User: Which surface does this 78-residue minibinder cover on its target, a cyclic nucleotide-binding domain-containing protein from Chryseobacterium?

Target: MQIPDIKSFLHTAPHLFREVQYPAKKVLLEEGQVSANMFLVKSGALREYFYKDGKELTLEFITENQAVASFDSFVNGTPSDFLIETLEPSVVYELHYKAFRQLLENPGFQQTFNTLFYKRFSEISKRLMSFIKDSPQERYKQLLKKRPEILLRFPQHYIASYLGITSVSLSRIRNRR

Starting binder: RRRRSEDSKRIFYTFKLIARFALRKAREFIIRYRRRRRRREEEGEEDPDDDDQGELVVALARKLISDLLFLAFLLLSS

Modelled complex:
């Protein structure tokens, strides 16, 4: 299944998207805040994460032409369990909740959004099952195969938290013969 | 119109089945993870490895549930 290009909607309704530049390490959504925006990455990278017992755990890396929201918070208006921050200097298109609701009335946008949302659902399901059935070595190999650019682009600490292991364990896995 | 509604129902049904399977497996995993962690705490053991996996499973399971509920909402609203 090909990923539709959300940027095509920027040409249809540009006034509903706000282009914003952020420095690296800018927290765009704090835990407990209600998510007001969906973010579409033009350039740079974002991370969705949460804290457990003082440790950061990475749920997703979002790079160019991808979108993110703390979705439950965004659509239901509830405090977010998750944080979103920039990992690099980034340019994003922000889509406010009210504009999103307006765009859902557009059949073209709705079709594009549904396609992206189905892919998101599939990827979350696959990742969930991978934690259940795969070893850390197998998860690393799948990440290397599917998204090798992440392994070079982001600090090892964030990669390790994404895989659910320590940085020491990740170094061991990367150095195996 | 009716064709779109039937296609949406088929897609939702398919994802509901996938989610039901994944969430059942996640529940089994989380139960075992929490029992192992409790046992370690009672025995005073430190395991420097891997306990973060259960927390990621919980978070991903919550996302899957909320996503499925949103898909149901979209279907009922169309």
């Amino acid at each position: 299944m090909q990923i539709p290009d959300i940027k095509s909607f920027l040409h249809t309704a540009p006034h509903l998207f706000r282009e914003v530049q952020y420095p690296a390490k800018k927290v765009l959504l704090e835990e407990g805040q209600v998510s007001a925006n969906m973010f579409l990455v033009k350039s740079g990278a974002l991370r969705e994460y949460f804290y457990k017992d003082g440790k950061e755990l990475t749920l997703e890396f979002i790079t160019e032409n991808q979108a993110v929201a703390s979705f439950d918070s965004f659509v239901n208006g509830t405090p977010s369990d998750f944080l979103i921050e920039t990992l690099e200097p980034s340019v994003v298109y922000e889509l406010h909740y009210k504009a999103f609701r307006q765009l859902l009335e557009n059949p073209g946008f709705q079709q594009t959004f549904n396609t992206l949302f189905y892919k998101r659902f599939s990827e979350i399901s696959k990742r969930l099952m991978s934690f259940i059935k795969d070893s850390p070595q197998e998860r690393y190999k799948q990440l290397l195969k599917k998204r090798p650019e992440i392994l070079l682009r982001f600090p090892q600490h964030y990669i390790a938290s994404y895989l659910g292991i320590t940085s020491v364990s990740l170094s061991r896995i990367r150095n195996r013969r | 119109r009716r064709r779109r509604s039937e296609d949406s129902k088929r897609i939702f049904y398919t994802f509901k089945l996938i989610a039901r399977f994944a969430l059942r497996k996640a529940r089994e995993f989380i139960i075992r993870y929490r029992r192992r962690r409790r046992r370690r705490e009672e025995e005073g053991e430190e395991d420097p490895d891997d306990d973060d996996q259960g927390e990621l499973v919980v978070a991903l399971a919550r996302k899957l549930i909320s996503d499925l509920l949103f898909l149901a909402f979209l279907l009922l609203s169309s």

Advisor: Both binder helices lie across a hydrophobic face that includes the target's Phe117, Phe121, Leu128 and Phe131, bordered by charged residues. All structures and binding outcomes here are predictions from modeled interfaces, not measurements.

User: Does the binder bind better with alanine 26 to glutamate and proline 48 to lysine?

Advisor: No, predicted binding is far worse. Ala26 rests against the target's Leu128, whereas glutamate finds no stable partner, and the first helix loses contacts with target Tyr118, Phe121 and Met129. Lys48 only grazes the target's like-charged Lys55. A charge facing leucine may unseat the helix, but either swap could contribute.

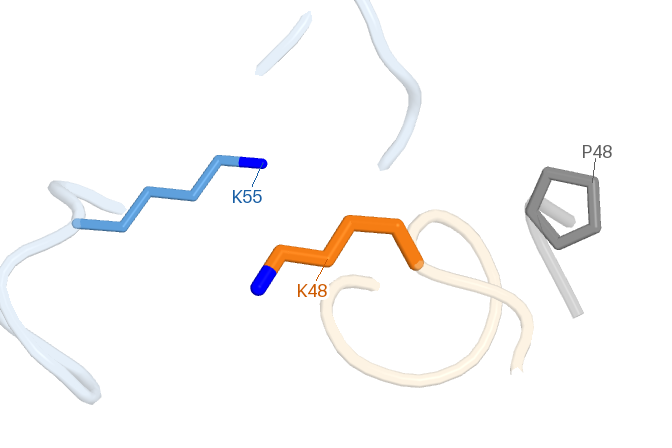
Proline 48 to lysine near target Lys55, with the old side chain overlaid in gray, the new one orange and the target blue. Here and below, any dashes link polar atoms that lie close in one sampled model; the discussion ignores those that don't recur across predictions.

User: How do glutamate 55 to valine, leucine 56 to tyrosine and phenylalanine 70 to isoleucine look?

Advisor: Poor; predicted binding deteriorates. Val55 keeps its packing but cannot form glutamate's salt bridge to target Lys52, and Ile70 no longer reaches target Phe113. Tyr56 leaves the target's Phe50 and hydrogen-bonds to its Ser161 backbone, apparently too little compensation.

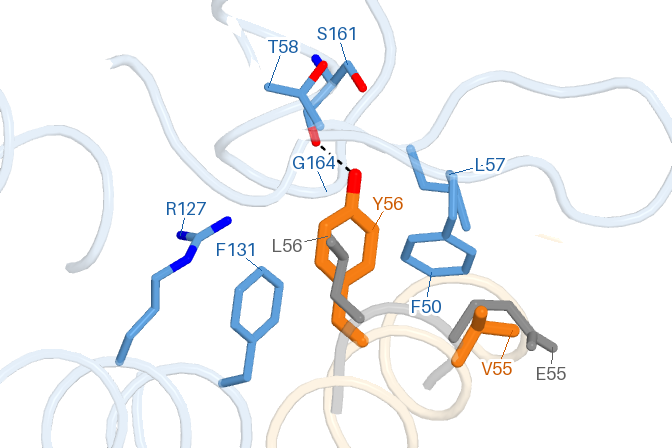
Leucine 56 to tyrosine and glutamate 55 to valine near target Phe50, Leu57 and Ser161.

User: I'm worried alanine 19 to serine, leucine 56 to phenylalanine and phenylalanine 70 to leucine might wreck binding. Should I be?

Advisor: Yes, binding is predicted to worsen greatly. Ser19 loses alanine's contact with target Phe121, and the binder's Ile11 and Phe15 come away too. Phe56 shifts from target Phe50 toward Leu59, while Leu70 keeps its partners. Polar serine may suit the aromatic face badly, though it isn't tested alone.

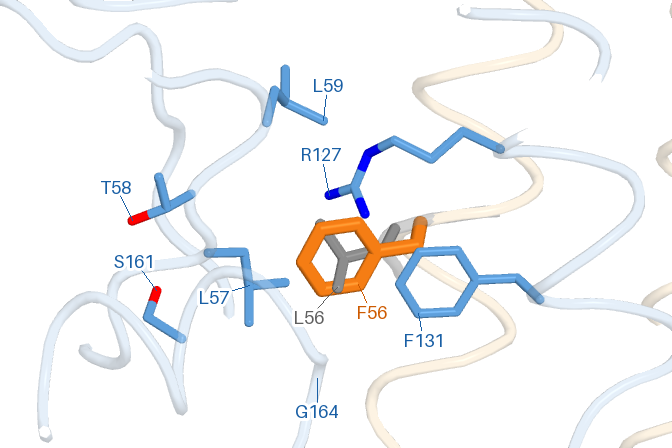
Leucine 56 to phenylalanine near target Leu57, Leu59 and Phe131.

User: Is the variant with leucine 56 to methionine and leucine 69 to arginine a poorer binder than the best design so far?

Advisor: No, it is predicted to bind better, and both swaps carry forward. Leu69 has no steady partner, but arginine there forms a salt bridge with target Asp72. Flexible Met56 stays against target Leu57 and Phe131 while releasing Phe50. The added charge pair is a plausible reason, but the swaps share the credit.

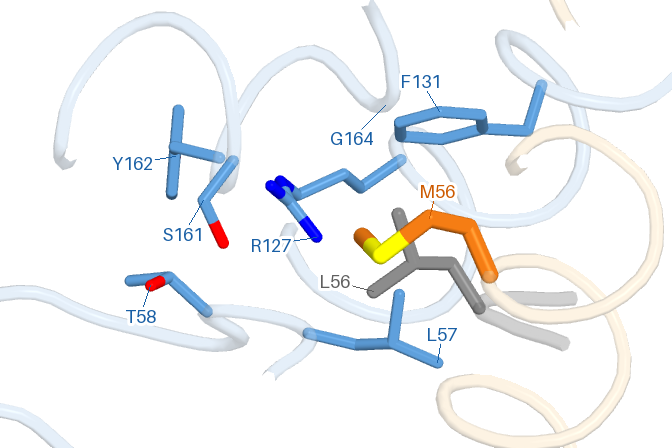
Leucine 56 to methionine near target Leu57 and Phe131.

User: Before I order isoleucine 18 to serine with phenylalanine 70 to valine, do they hurt binding?

Advisor: No, they're predicted to be essentially neutral. Ile18 only brushes target Ser125, so serine has little to lose. Val70 keeps the target's Phe71, Val75 and Phe117 and picks up Asp72, but falls short of Phe100 and Phe113. Filling that whole pocket seems optional.

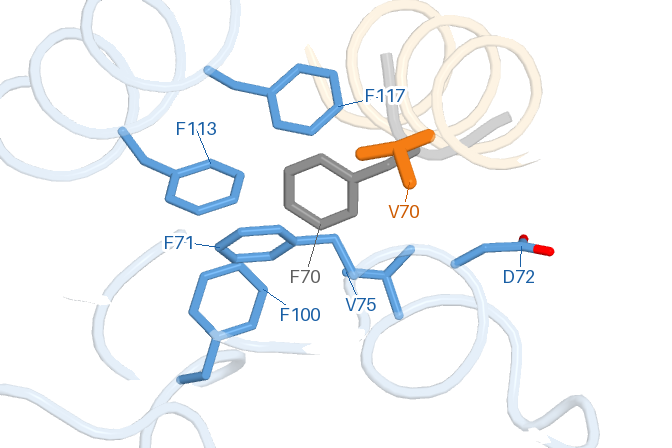
Phenylalanine 70 to valine near target Phe71, Val75 and Phe117.

User: Does binding improve with phenylalanine 15 to tyrosine, leucine 60 to methionine and leucine 71 to methionine?

Advisor: No, the prediction is about the same. Tyr15 and Met71 keep their predecessors' contacts around target Tyr118 and Phe121. Met60 trades target Leu59 for Ile124 and stays on Leu128 and Phe131. Similar bulk appears to do the same job.

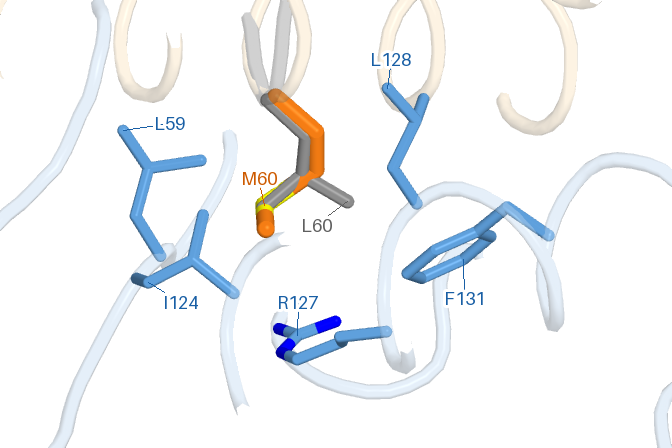
Leucine 60 to methionine near target Ile124, Leu128 and Phe131.

User: How do leucine 64 to valine and serine 77 to glutamine look?

Advisor: Unremarkable, with predicted binding unchanged. The shorter Val64 holds target Phe121 but loses Ile124. Position 77 goes from skimming target Gln110 to a backbone hydrogen bond with it, which needs no particular side chain.

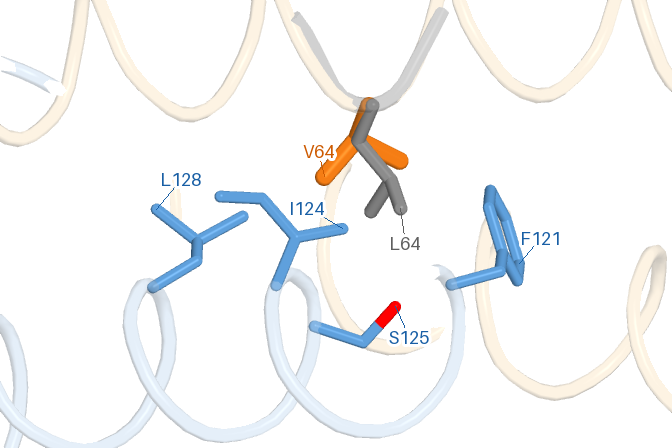
Leucine 64 to valine near target Phe121 and Ile124.

User: Should I worry about phenylalanine 15 to methionine, lysine 63 to alanine and leucine 64 to valine?

Advisor: No, they seem to leave predicted binding alone. Met15 keeps target Phe121 without Tyr118, and Val64 here retains both of leucine's partners. Ala63 gives up a salt bridge to the target's Glu48 but also removes a positive charge near its Arg120, so those effects may cancel.

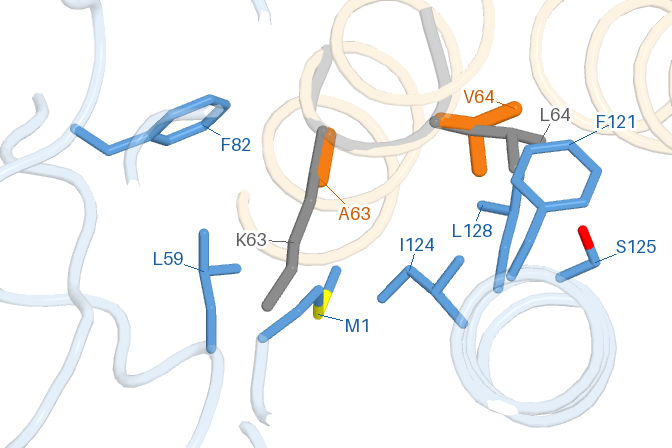
Lysine 63 to alanine and leucine 64 to valine near target Phe82, Phe121 and Ile124.

User: Is the variant with methionine 56 to valine, aspartate 67 to serine and phenylalanine 70 to proline a poorer binder?

Advisor: Yes, a poorer one by prediction. Val56 loses target Leu57, Ser67 loses target Phe117 and the salt bridge to Arg120, and Pro70 misses target Phe100 and Phe113. Proline also lacks the backbone hydrogen a helix needs, so it may distort this stretch, though the causes can't be separated.

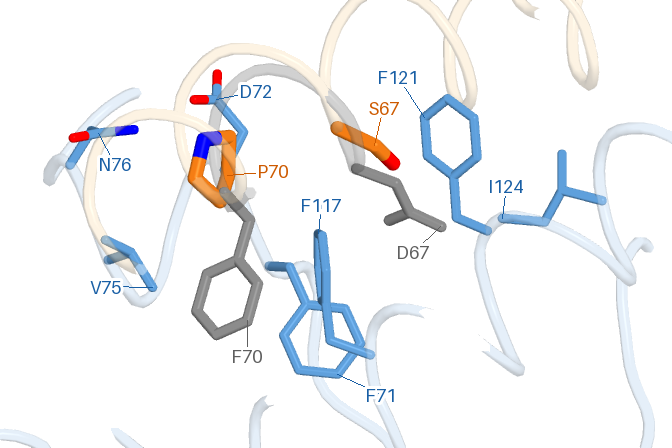
Phenylalanine 70 to proline and aspartate 67 to serine near target Val75, Phe117 and Phe121.

User: Before ordering, would isoleucine 11 to lysine, phenylalanine 15 to methionine and aspartate 50 to glutamine hurt?

Advisor: No, they're essentially neutral in the model. Lys11 still lies against target Tyr118, presumably using its hydrocarbon stem, and Met15 again keeps only Phe121. Gln50 loses aspartate's contact with target Pro136 and its salt bridge to Arg139, at no evident cost.

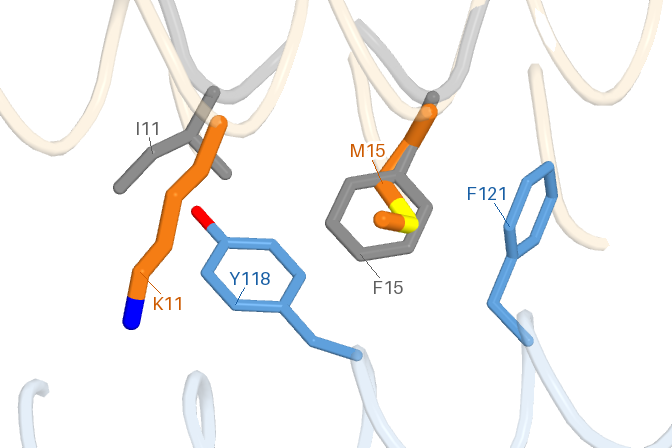
Phenylalanine 15 to methionine and isoleucine 11 to lysine near target Tyr118 and Phe121.

User: Does it bind better with isoleucine 11 to leucine, phenylalanine 15 to methionine and alanine 22 to valine?

Advisor: No, computed binding is about the same. Leu11 keeps target Tyr118, and Met15 behaves as before. Val22 adds target Leu128 to alanine's contact with Met129, so there seems to be room for a slightly larger nonpolar group.

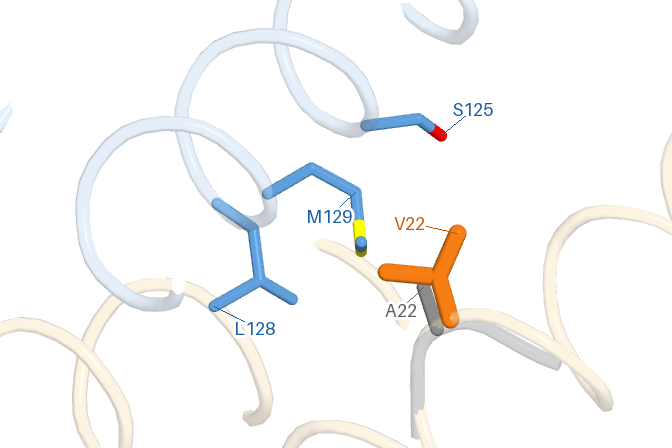
Alanine 22 to valine near target Leu128 and Met129.

User: How do phenylalanine 15 to valine and phenylalanine 70 to methionine look?

Advisor: Unremarkable; predicted binding holds steady. Val15 drops target Tyr118 but keeps Phe121. Met70 is long enough to reach all of phenylalanine's partners, including target Phe100 and Phe113. Neither position appears to require a ring.

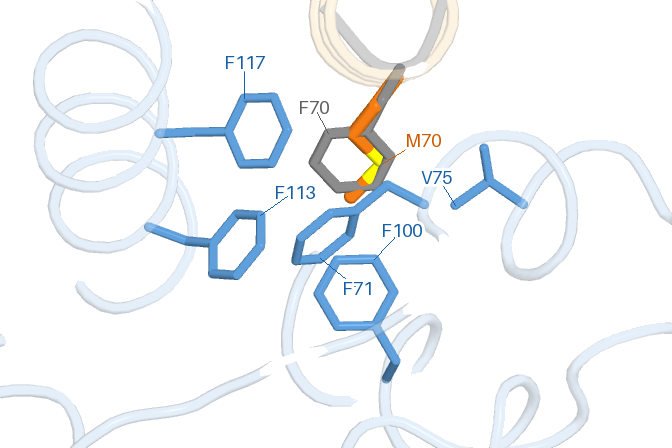
Phenylalanine 70 to methionine near target Phe71, Phe100, Phe113 and Phe117.

User: Might glutamine 53 to threonine and methionine 56 to tyrosine wreck binding?

Advisor: No, binding is expected to stay level. Thr53 packs against target Phe131 instead of hydrogen-bonding to its backbone. Tyr56 keeps methionine's partners and adds target Gly164 and a hydrogen bond to the Ser161 backbone. That tolerance suggests the earlier tyrosine variant suffers from its other swaps.

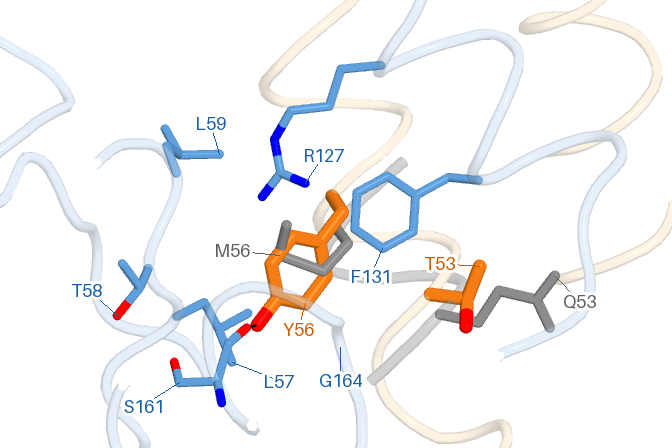
Methionine 56 to tyrosine and glutamine 53 to threonine near target Phe131, Ser161 and Gly164.

User: Is the variant with proline 48 to glutamate, aspartate 52 to leucine and serine 66 to glycine a poorer binder?

Advisor: No, it is a better predicted binder and becomes the best design so far, with all three swaps kept. Where proline has no steady contact, the binder's Glu48 takes over Asp52's salt bridge to target Lys55. Leu52 keeps target Leu57 and Gly164 and extends to Ile165 and Thr166, while the binder's Asp49 gains hydrogen bonds to Thr166. Gly66 gives up serine's contact with target Phe82 and hydrogen bond to the Asp72 backbone. Better coverage of the Thr166 loop probably outweighs that, though no swap is isolated.

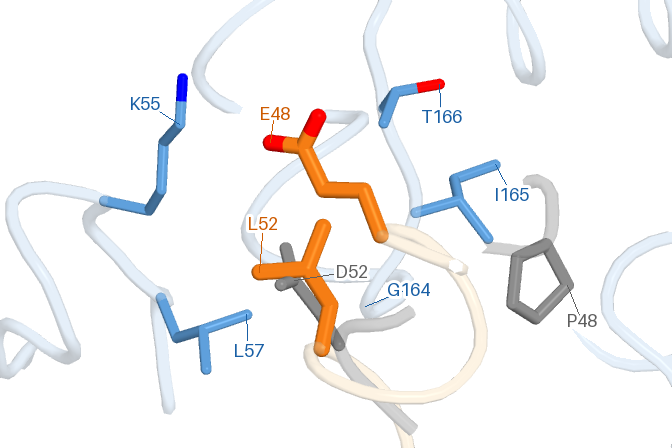
Aspartate 52 to leucine and proline 48 to glutamate near target Lys55, Ile165 and Thr166.

User: Before I order arginine 1 to serine, arginine 4 to leucine and leucine 68 to valine, do they hurt?

Advisor: No, the predicted effect is neutral. Positions 1 and 4 have no lasting target contact before or after, and Val68 preserves leucine's nonpolar contact with target Phe121.

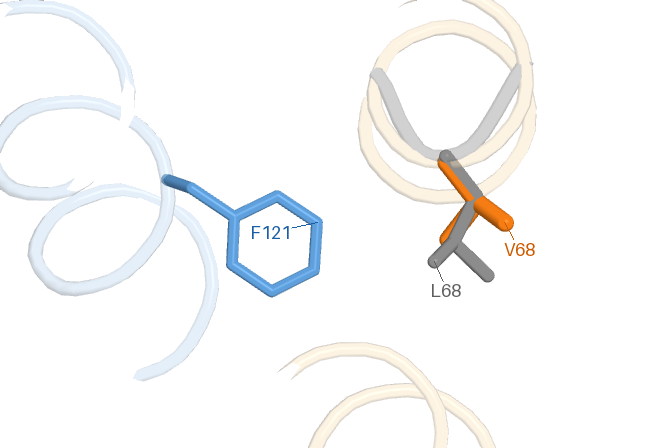
Leucine 68 to valine beside target Phe121.

User: Does binding improve with threonine 14 to lysine and isoleucine 18 to valine?

Advisor: No, it's predicted to be about the same. Neither threonine nor lysine at 14 engages the target, and Val18 loses only a glancing touch on target Ser125.

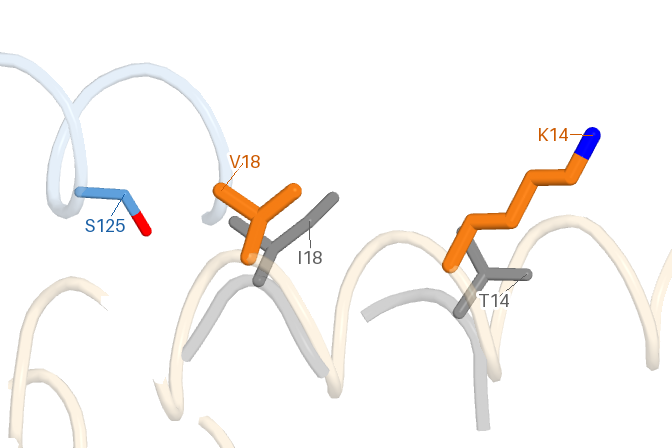
Isoleucine 18 to valine and threonine 14 to lysine near target Ser125.

User: How do glutamate 48 to aspartate, aspartate 67 to valine and leucine 74 to threonine look?

Advisor: Unremarkable, with no change in predicted binding. Asp48 still touches target Lys55, but the salt bridge passes to the binder's Asp51. Val67 keeps target Phe117 and Phe121 without bridging to Arg120. Thr74 exchanges target Phe113 and Phe117 for Leu104 and hydrogen bonds with Gln110 and Asn114. Gains and losses may balance.

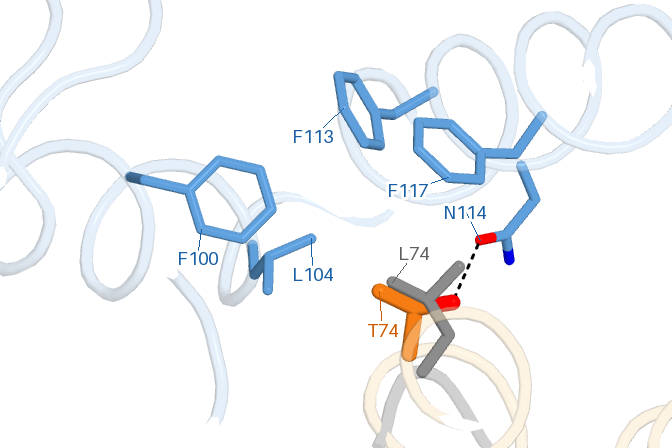
Leucine 74 to threonine near target Leu104, Phe113 and Asn114.

User: So which design is best, and what does this target want?

Advisor: The best combines the binder's Glu48, Leu52, Met56, Gly66 and Arg69. It is predicted to bind far better than the start, with a confidently modeled interface.

Final binder: RRRRSEDSKRIFYTFKLIARFALRKAREFIIRYRRRRRRREEEGEEDEDDDLQGEMVVALARKLIGDLRFLAFLLLSS

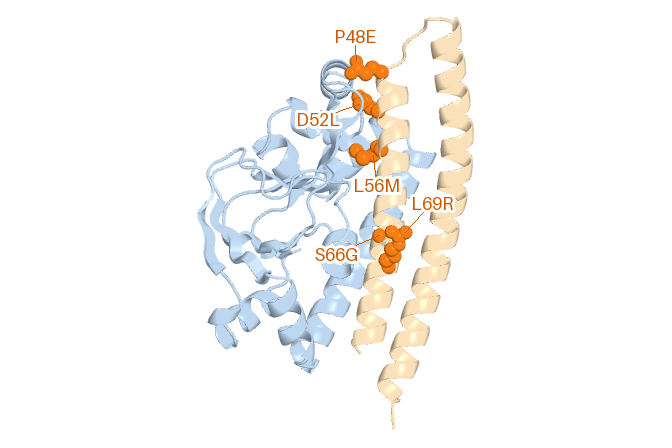
The final complex, with the target pale blue, the binder pale orange and side chains that differ from the start as orange spheres.

The predictions favor a hydrophobic core, with binder positions 56, 57 and 60 around target Phe131, positions 64, 68 and 71 along Phe117 and Phe121, and position 70 near Phe71 and Val75. Size is often negotiable: phenylalanine, methionine and valine all serve at 15 and 70.

The predicted gains come with changes at the edges: arginine at 69 facing target Asp72, an acid at 48 facing Lys55, and leucine at 52 against the Thr166 loop, each introduced alongside other swaps. The binder's salt bridges from 63 and 67 look dispensable.

The predictions favor keeping binder positions 19 and 26 small and nonpolar against target Phe121 and Leu128, since both of the steepest drops include a polar or charged swap there. They also argue against lysine at 48 and proline at 70, though each appears only in combination.